Q: The target is a DUF167 domain protein from Hypocreales: MASSPVVSFIPGKRSSPGAAGSILLRLTVKPRTGRPRQGVVAVTEKAAVVCVAAQPRQGEANEAVIQVLSAAVGIPKPRFQIVRGLRSKDKIVAVGGVSGDGQAHARAILSLLHRASRASRESGEVL

The starting minibinder is: DESAMDFLIELLEEYGNAESAKSEKKVEKKYKKEKKRFDEEEQSFVLQFIEILKQGNLKKAINFLRYADKKLD

Structure prediction before any mutation:
Amino acid sequence: MASSPVVSFIPGKRSSPGAAGSILLRLTVKPRTGRPRQGVVAVTEKAAVVCVAAQPRQGEANEAVIQVLSAAVGIPKPRFQIVRGLRSKDKIVAVGGVSGDGQAHARAILSLLHRASRASRESGEVL
Amino acid sequence: DESAMDFLIELLEEYGNAESAKSEKKVEKKYKKEKKRFDEEEQSFVLQFIEILKQGNLKKAINFLRYADKKLD
């Protein structure tokens, strides 16, 4: 089964309780310009494009990224960890505690990211 | 030029995607092929990560990536 580069599932192995795994999300973070305020604005073949308001501190920018992702896919913020690119626009975020059919979860997350990107583009004028 | 952090992520994905019997060999072969790209510190991080992957401890692997990101970037 081919996995999407944007959303991939890493299964748990012998030392994980049950079959809990992790999902990796590839992001490109861009500063918000004009509309919309913050959100997932596109999903390319390589990354989900996340716009956040410019933040004076790196930790605040990273927290905003997690908030956008959490709202878009309906997963609580504590399950997200930035594992690559803490100081870079190109980031990889891990979602832990994935049980059951991890490939189905990854596909669902990808669908939700696409939905969020369409909604952001279509409703940009409302905000 | 691909960074050492990019290589660690590739190893994690290769390990997770491979069938269990081939995962360790595939990761070791990939490192052996590319090890000259990295300086001694980077090689040390890669070898430590490979040992964590062999343990199958995904949580430890994720925590190591976060640690390595701070040290290598």

All structures and binding effects here are model predictions, not experimental findings.

The first trial is L58E. Binder L58, in helix 4, rests against target I10, G21 and S22. True or false: the variant and the starting design are predicted to bind about equally?

A: False; the variant is predicted to bind worse, so the starting design remains the baseline. E58 keeps those neighbours, adds target G12 and hydrogen-bonds to target S22, while binder K54 loses a backbone hydrogen bond to target R14. In this setting, a charge beside the target's nonpolar I10 may cost more than the new bond repays.

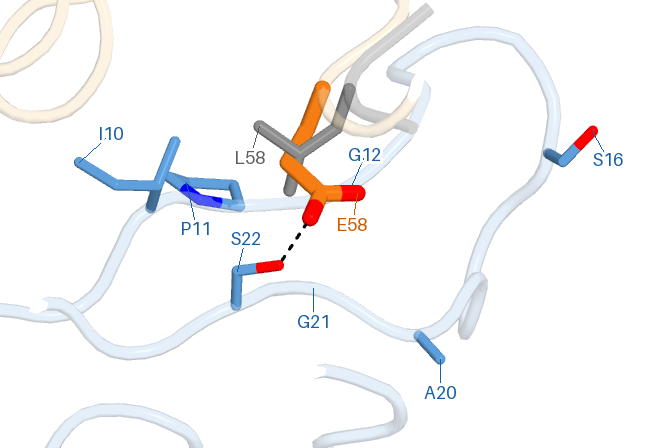
L58E near target I10, G12, G21 and S22, with the old side chain gray, the new one orange and target residues blue. Each close-up shows one of several predicted models, with close polar atoms joined by dashes; the discussion ignores those that don't recur across predictions.

Q: Binder E13, in helix 1, forms a salt bridge with target R26, hydrogen-bonds to target S8 and touches target I10. Does E13D do anything to binding?

A: Yes, it weakens predicted binding and is dropped. D13 keeps the salt bridge but loses the other contacts. Aspartate is one carbon shorter, so reach probably matters as well as charge.

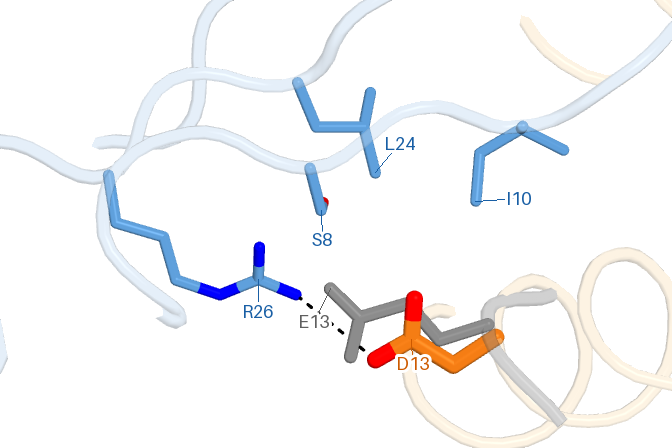
E13D with target S8, I10, L24 and R26.

Q: In helix 1, binder D6 pairs with target R84, I9 touches target I92, and Y15 touches target K13. Binder Q55, in helix 3, grazes target R14. What would you expect from D6K, I9L, Y15M and Q55S together?

A: Expect much weaker binding; the baseline stays. The model cannot place this variant reliably, so its contacts are unknown. Lysine facing target R84 could turn attraction into repulsion, but no mutation is isolated.

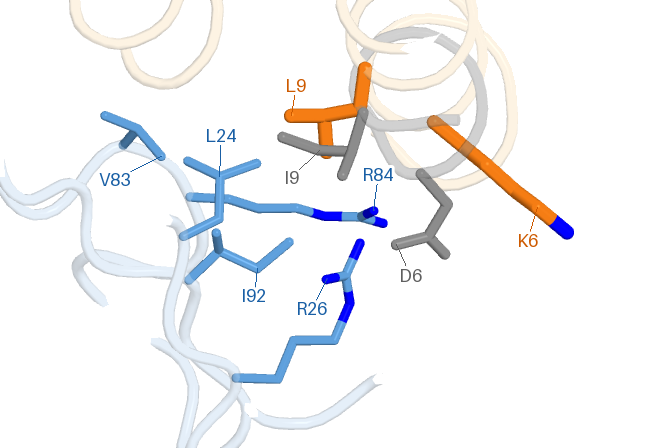
I9L and D6K with target L24, R26, V83, R84 and I92.

Q: Binder R66, in helix 4, lies against target Q81 and V83. Would R66T bind less well than the baseline?

A: No, it is predicted to bind better and is carried forward. T66 hydrogen-bonds to target Q81 and the backbone of target I82. Binder N63 also gains a bond to target Q81, and binder D69 packs against target L86. The small hydroxyl-bearing side chain may let the helix settle against this strand.

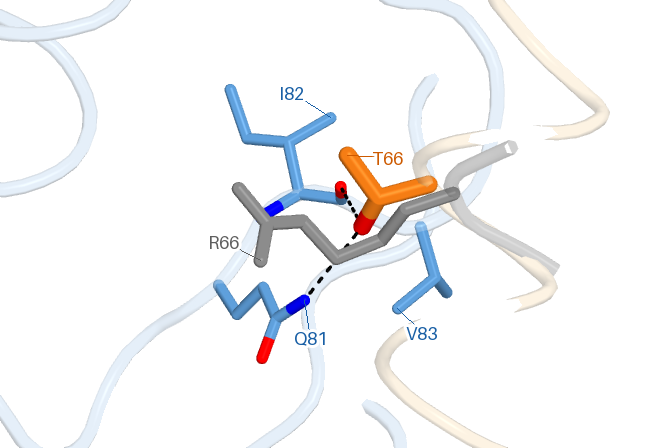
R66T with target Q81, I82 and V83.

Q: Binder D73, at the C-terminus, makes a salt bridge with target R84. Does D73S raise, lower or preserve binding?

A: It raises predicted binding and joins the baseline. S73 only brushes target R87, the salt bridge is gone, and binder S3 loses its hydrogen bond to target R84. These contacts do not explain the gain.

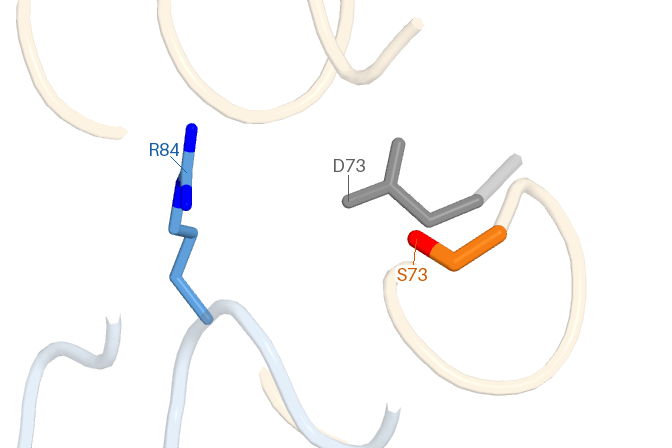
D73S with target R84.

Q: Binder E13 meets target I10 and R26, and loop residue A18 has a backbone hydrogen bond to target K13. Binder L58 sits on target I10, G21 and S22, while binder S73 grazes target R87. What do E13K, A18V, L58E and S73G do to the strength of the complex?

A: They greatly weaken the modelled complex and are discarded. K13 touches target I10 and L24 but puts positive charge near target R26. V18 has no lasting contact, E58 touches target G21 and hydrogen-bonds to target S22, and G73 stays marginal. Repulsion plausibly contributes, though the mutations' effects cannot be separated.

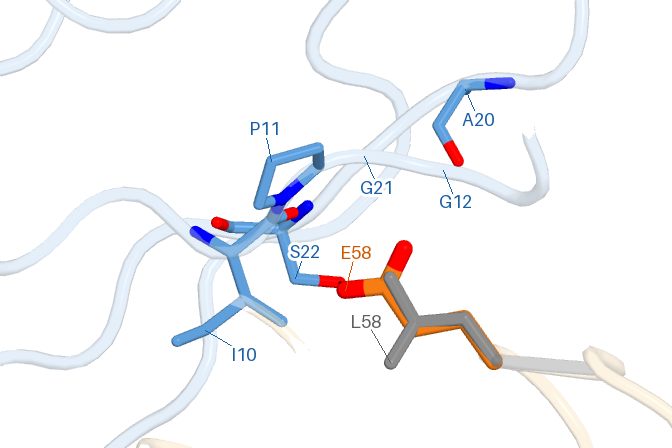
L58E with target I10, A20, G21 and S22.

Q: Next come A21S, L58E and I62L. Binder A21, in helix 2, has no stable target contact. In helix 4, L58 still touches target I10, G21 and S22, and I62 touches target A94. True or false: variant and baseline are predicted to bind about equally?

A: False; the variant is predicted to bind better and becomes the baseline. S21 stays out of contact. E58 now lies against target A20 and G96, hydrogen-bonding to the target's S22 and G97 backbone. L62 covers target V83 and A94 and makes a backbone hydrogen bond to target Q81. Binder G16 gains one to target K13. Glutamate may be easier to accommodate away from target I10, and leucine may pack better, but neither can take sole credit.

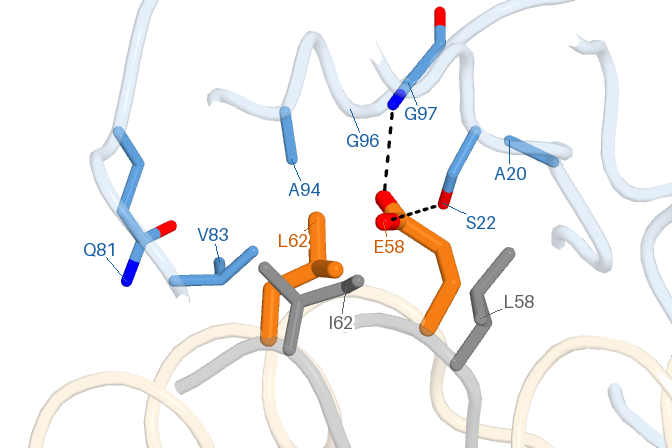
L58E and I62L with target A20, S22, Q81, V83, A94, G96 and G97.

Q: Binder G16, in helix 1, now has that backbone bond to target K13. Does G16M affect binding at all?

A: Yes, predicted binding falls sharply, so glycine stays. M16 presses on target I10 and P11, but the backbone bond disappears and binder E13 loses touch with target I10. A side chain here probably obstructs the backbone's close approach.

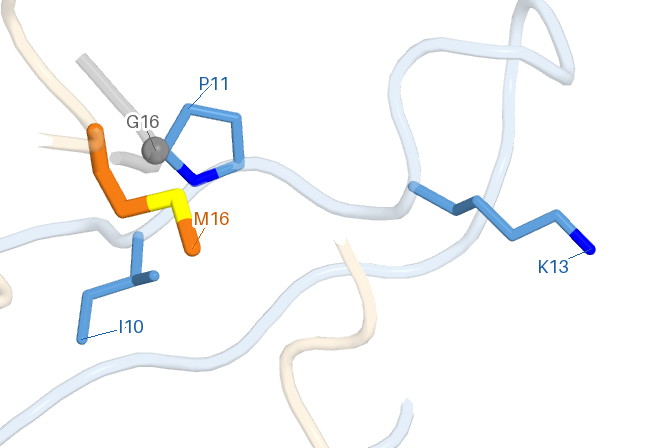
G16M with target I10, P11 and K13.

Q: Binder L62 covers target V83 and A94, with a backbone bond to target Q81. What would you expect from L62A?

A: Expect weaker binding, so leucine is kept. A62 retains the backbone bond but loses both packing contacts, suggesting that a methyl group is too small for this nonpolar patch.

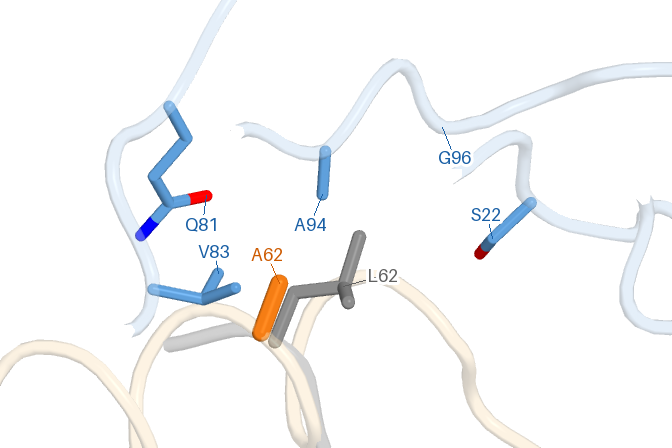
L62A with target Q81, V83 and A94.

Q: Binder N17, in helix 1, only skims target F9, P11 and K13. Would N17H bind less well than the baseline?

A: No, about as well in the prediction, and the baseline is unchanged. H17 hydrogen-bonds to the backbone of target F9 and rests on target P11. The new bond may merely replace one with water.

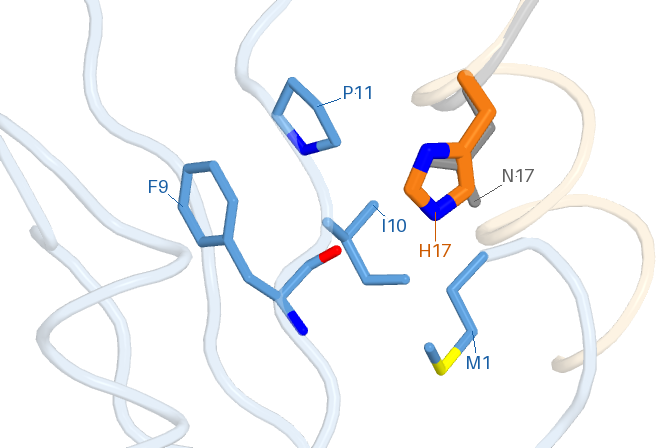
N17H with target F9, I10 and P11.

Q: Returning to binder L62, on target V83 and A94, does L62Y raise, lower or preserve binding?

A: It lowers computed binding and is not kept. Y62 retains leucine's contacts and adds packing and a hydrogen bond with target S22, while binder K70 gains a backbone bond to target R87. The contacts alone don't explain the loss; perhaps the rigid ring fits less comfortably.

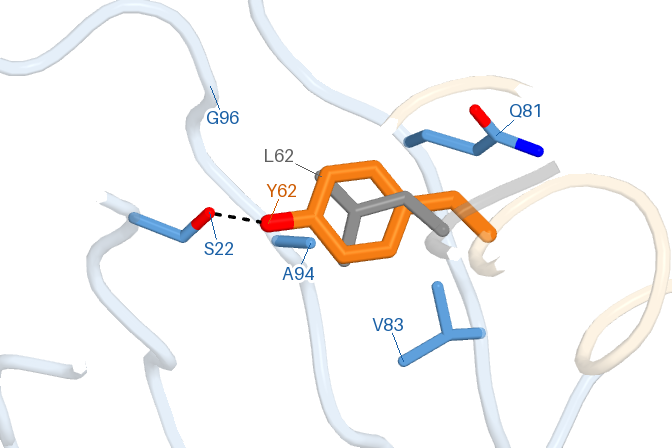
L62Y with target S22, Q81, V83 and A94.

Q: Binder loop residue S20 grazes target K13, and binder Q55 grazes target S16. In helix 4, E58 meets target A20, S22, G96 and G97, and binder L65 touches target V83. What do S20D, Q55E, E58K and L65E do to the complex's strength?

A: They weaken it severely in the prediction, and the baseline stands. No dependable bound arrangement emerges. Putting charge against target V83 or reversing it at binder position 58 could be responsible, but neither is tested alone.

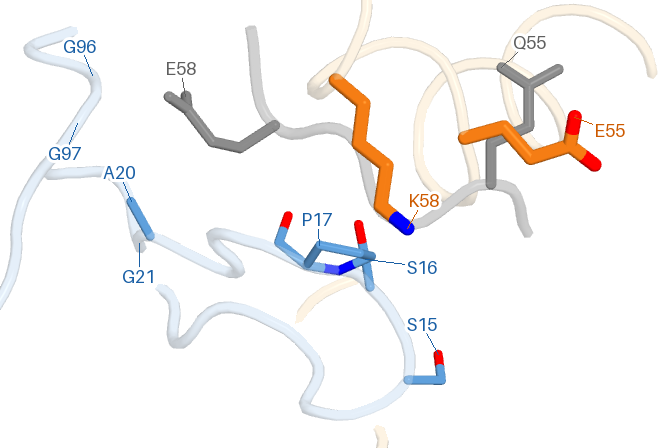
E58K and Q55E laid onto the baseline's pose, with target S16, A20, G96 and G97.

Q: In helix 1, binder M5 brushes target V83 and R84, and binder I9 touches target R84 and I92. Binder S20 grazes target K13, while binder K32, in helix 2, has no stable contact. True or false: M5A, I9V, S20T and K32L together leave predicted binding about equal?

A: False; predicted binding improves, and all four enter the baseline. A5 nestles against target R84 and V9 against target I92, while T20 and L32 make no lasting contact. Binder S3 bonds to target R84, binder E13 reaches target L24, and binder G16 switches its backbone bond from target K13 to R14. Binder Y15 and A18 lose contacts with target K13. Smaller side chains may seat helix 1 better, though individual contributions are unknown.

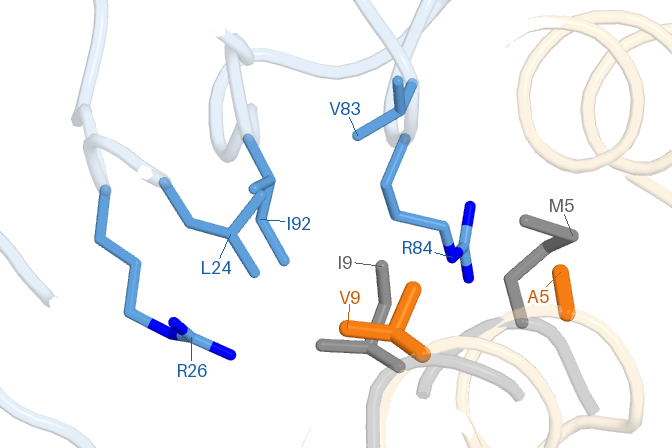
I9V and M5A with target V83, R84 and I92.

Q: With binder G16 now bonded to target R14, does G16V do anything to binding?

A: Yes, it greatly weakens predicted binding and is rejected. Like methionine, V16 touches target I10 and P11 and loses the backbone bond. Binder E24 also loses its salt bridge to target K13, and binder E58 its bond to target G97. Both substitutions suggest there is little room here.

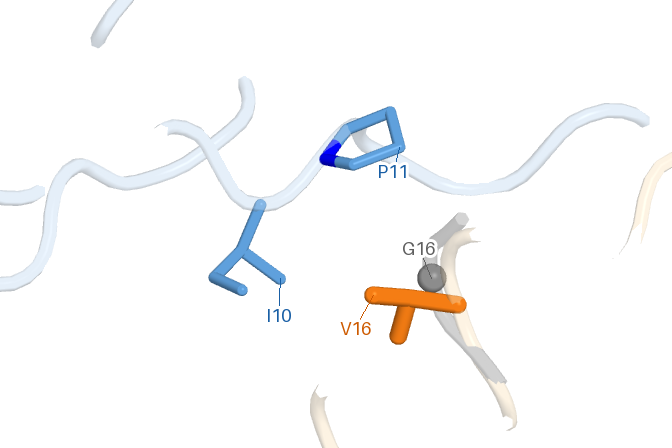
G16V with target I10 and P11.

Q: Binder S3, in the N-terminal loop, hydrogen-bonds to target R84. What would you expect from S3A?

A: Expect roughly unchanged binding; the baseline keeps serine. A3 makes no stable contact and binder S73 loses a hydrogen bond to target R84. Binder E2 gains a salt bridge and backbone bond to that arginine, which may compensate.

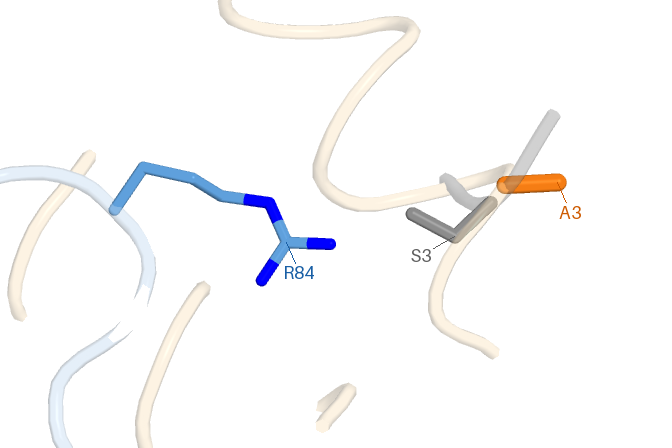
S3A with target R84.

Q: Binder E13 meets target S4, L24 and R26. Binder A18 has a backbone bond to target R14, and binder E24, in helix 2, pairs with target K13. Would a variant with E13Q, A18V and E24S bind less well?

A: Yes, less well according to the model, so it is set aside. Q13 touches target I10 and L24, V18 makes a backbone bond to target K13, and S24 loses steady contact. Removing both salt bridges is a likely cause, though no mutation is isolated.

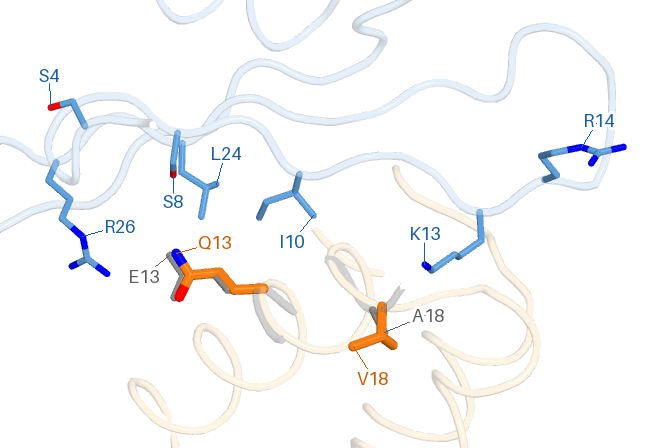
E13Q and A18V with target I10, K13, R14, L24 and R26.

Q: Which design comes out best overall?

A: The one carrying M5A, I9V, S20T, A21S, K32L, L58E, I62L, R66T and D73S. It is predicted to bind far better than the start, with a confidently modelled interface: DESAADFLVELLEEYGNAETSKSEKKVEKKYLKEKKRFDEEEQSFVLQFIEILKQGNEKKALNFLTYADKKLS

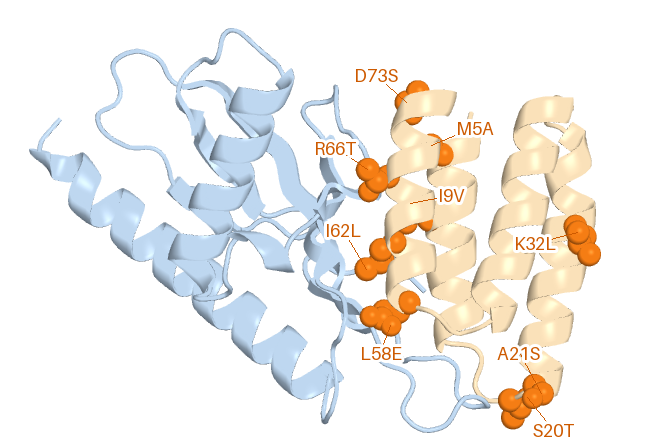
The final complex, with the target pale blue, the binder pale orange and side chains that differ from the start as orange spheres.

Q: What does this target want from a binder?

A: The predictions favor an interface carried mainly by helices 1 and 4. On helix 4, they prefer threonine to arginine at 66, bonding to target Q81 and I82, and a medium aliphatic side chain at 62 over target V83 and A94. Binder L65 adds nonpolar packing, and binder D69 engages target R84 through L86. Serine beats aspartate at 73. Glutamate at 58 appears in an improvement only alongside A21S and I62L.

On helix 1, they favor glycine at 16 and glutamate's length and charge at 13, facing target R26. The best design also has small nonpolar residues at 5 and 9, L12 against target I10, and acidic D6 and E24 opposite target R84 and K13, though none of these is tested alone.

The predictions argue against bulk at 16, alanine or tyrosine at 62, shortening at 13 and, less certainly, positive charge facing the target's arginines. Extra contacts alone do not ensure better predicted binding.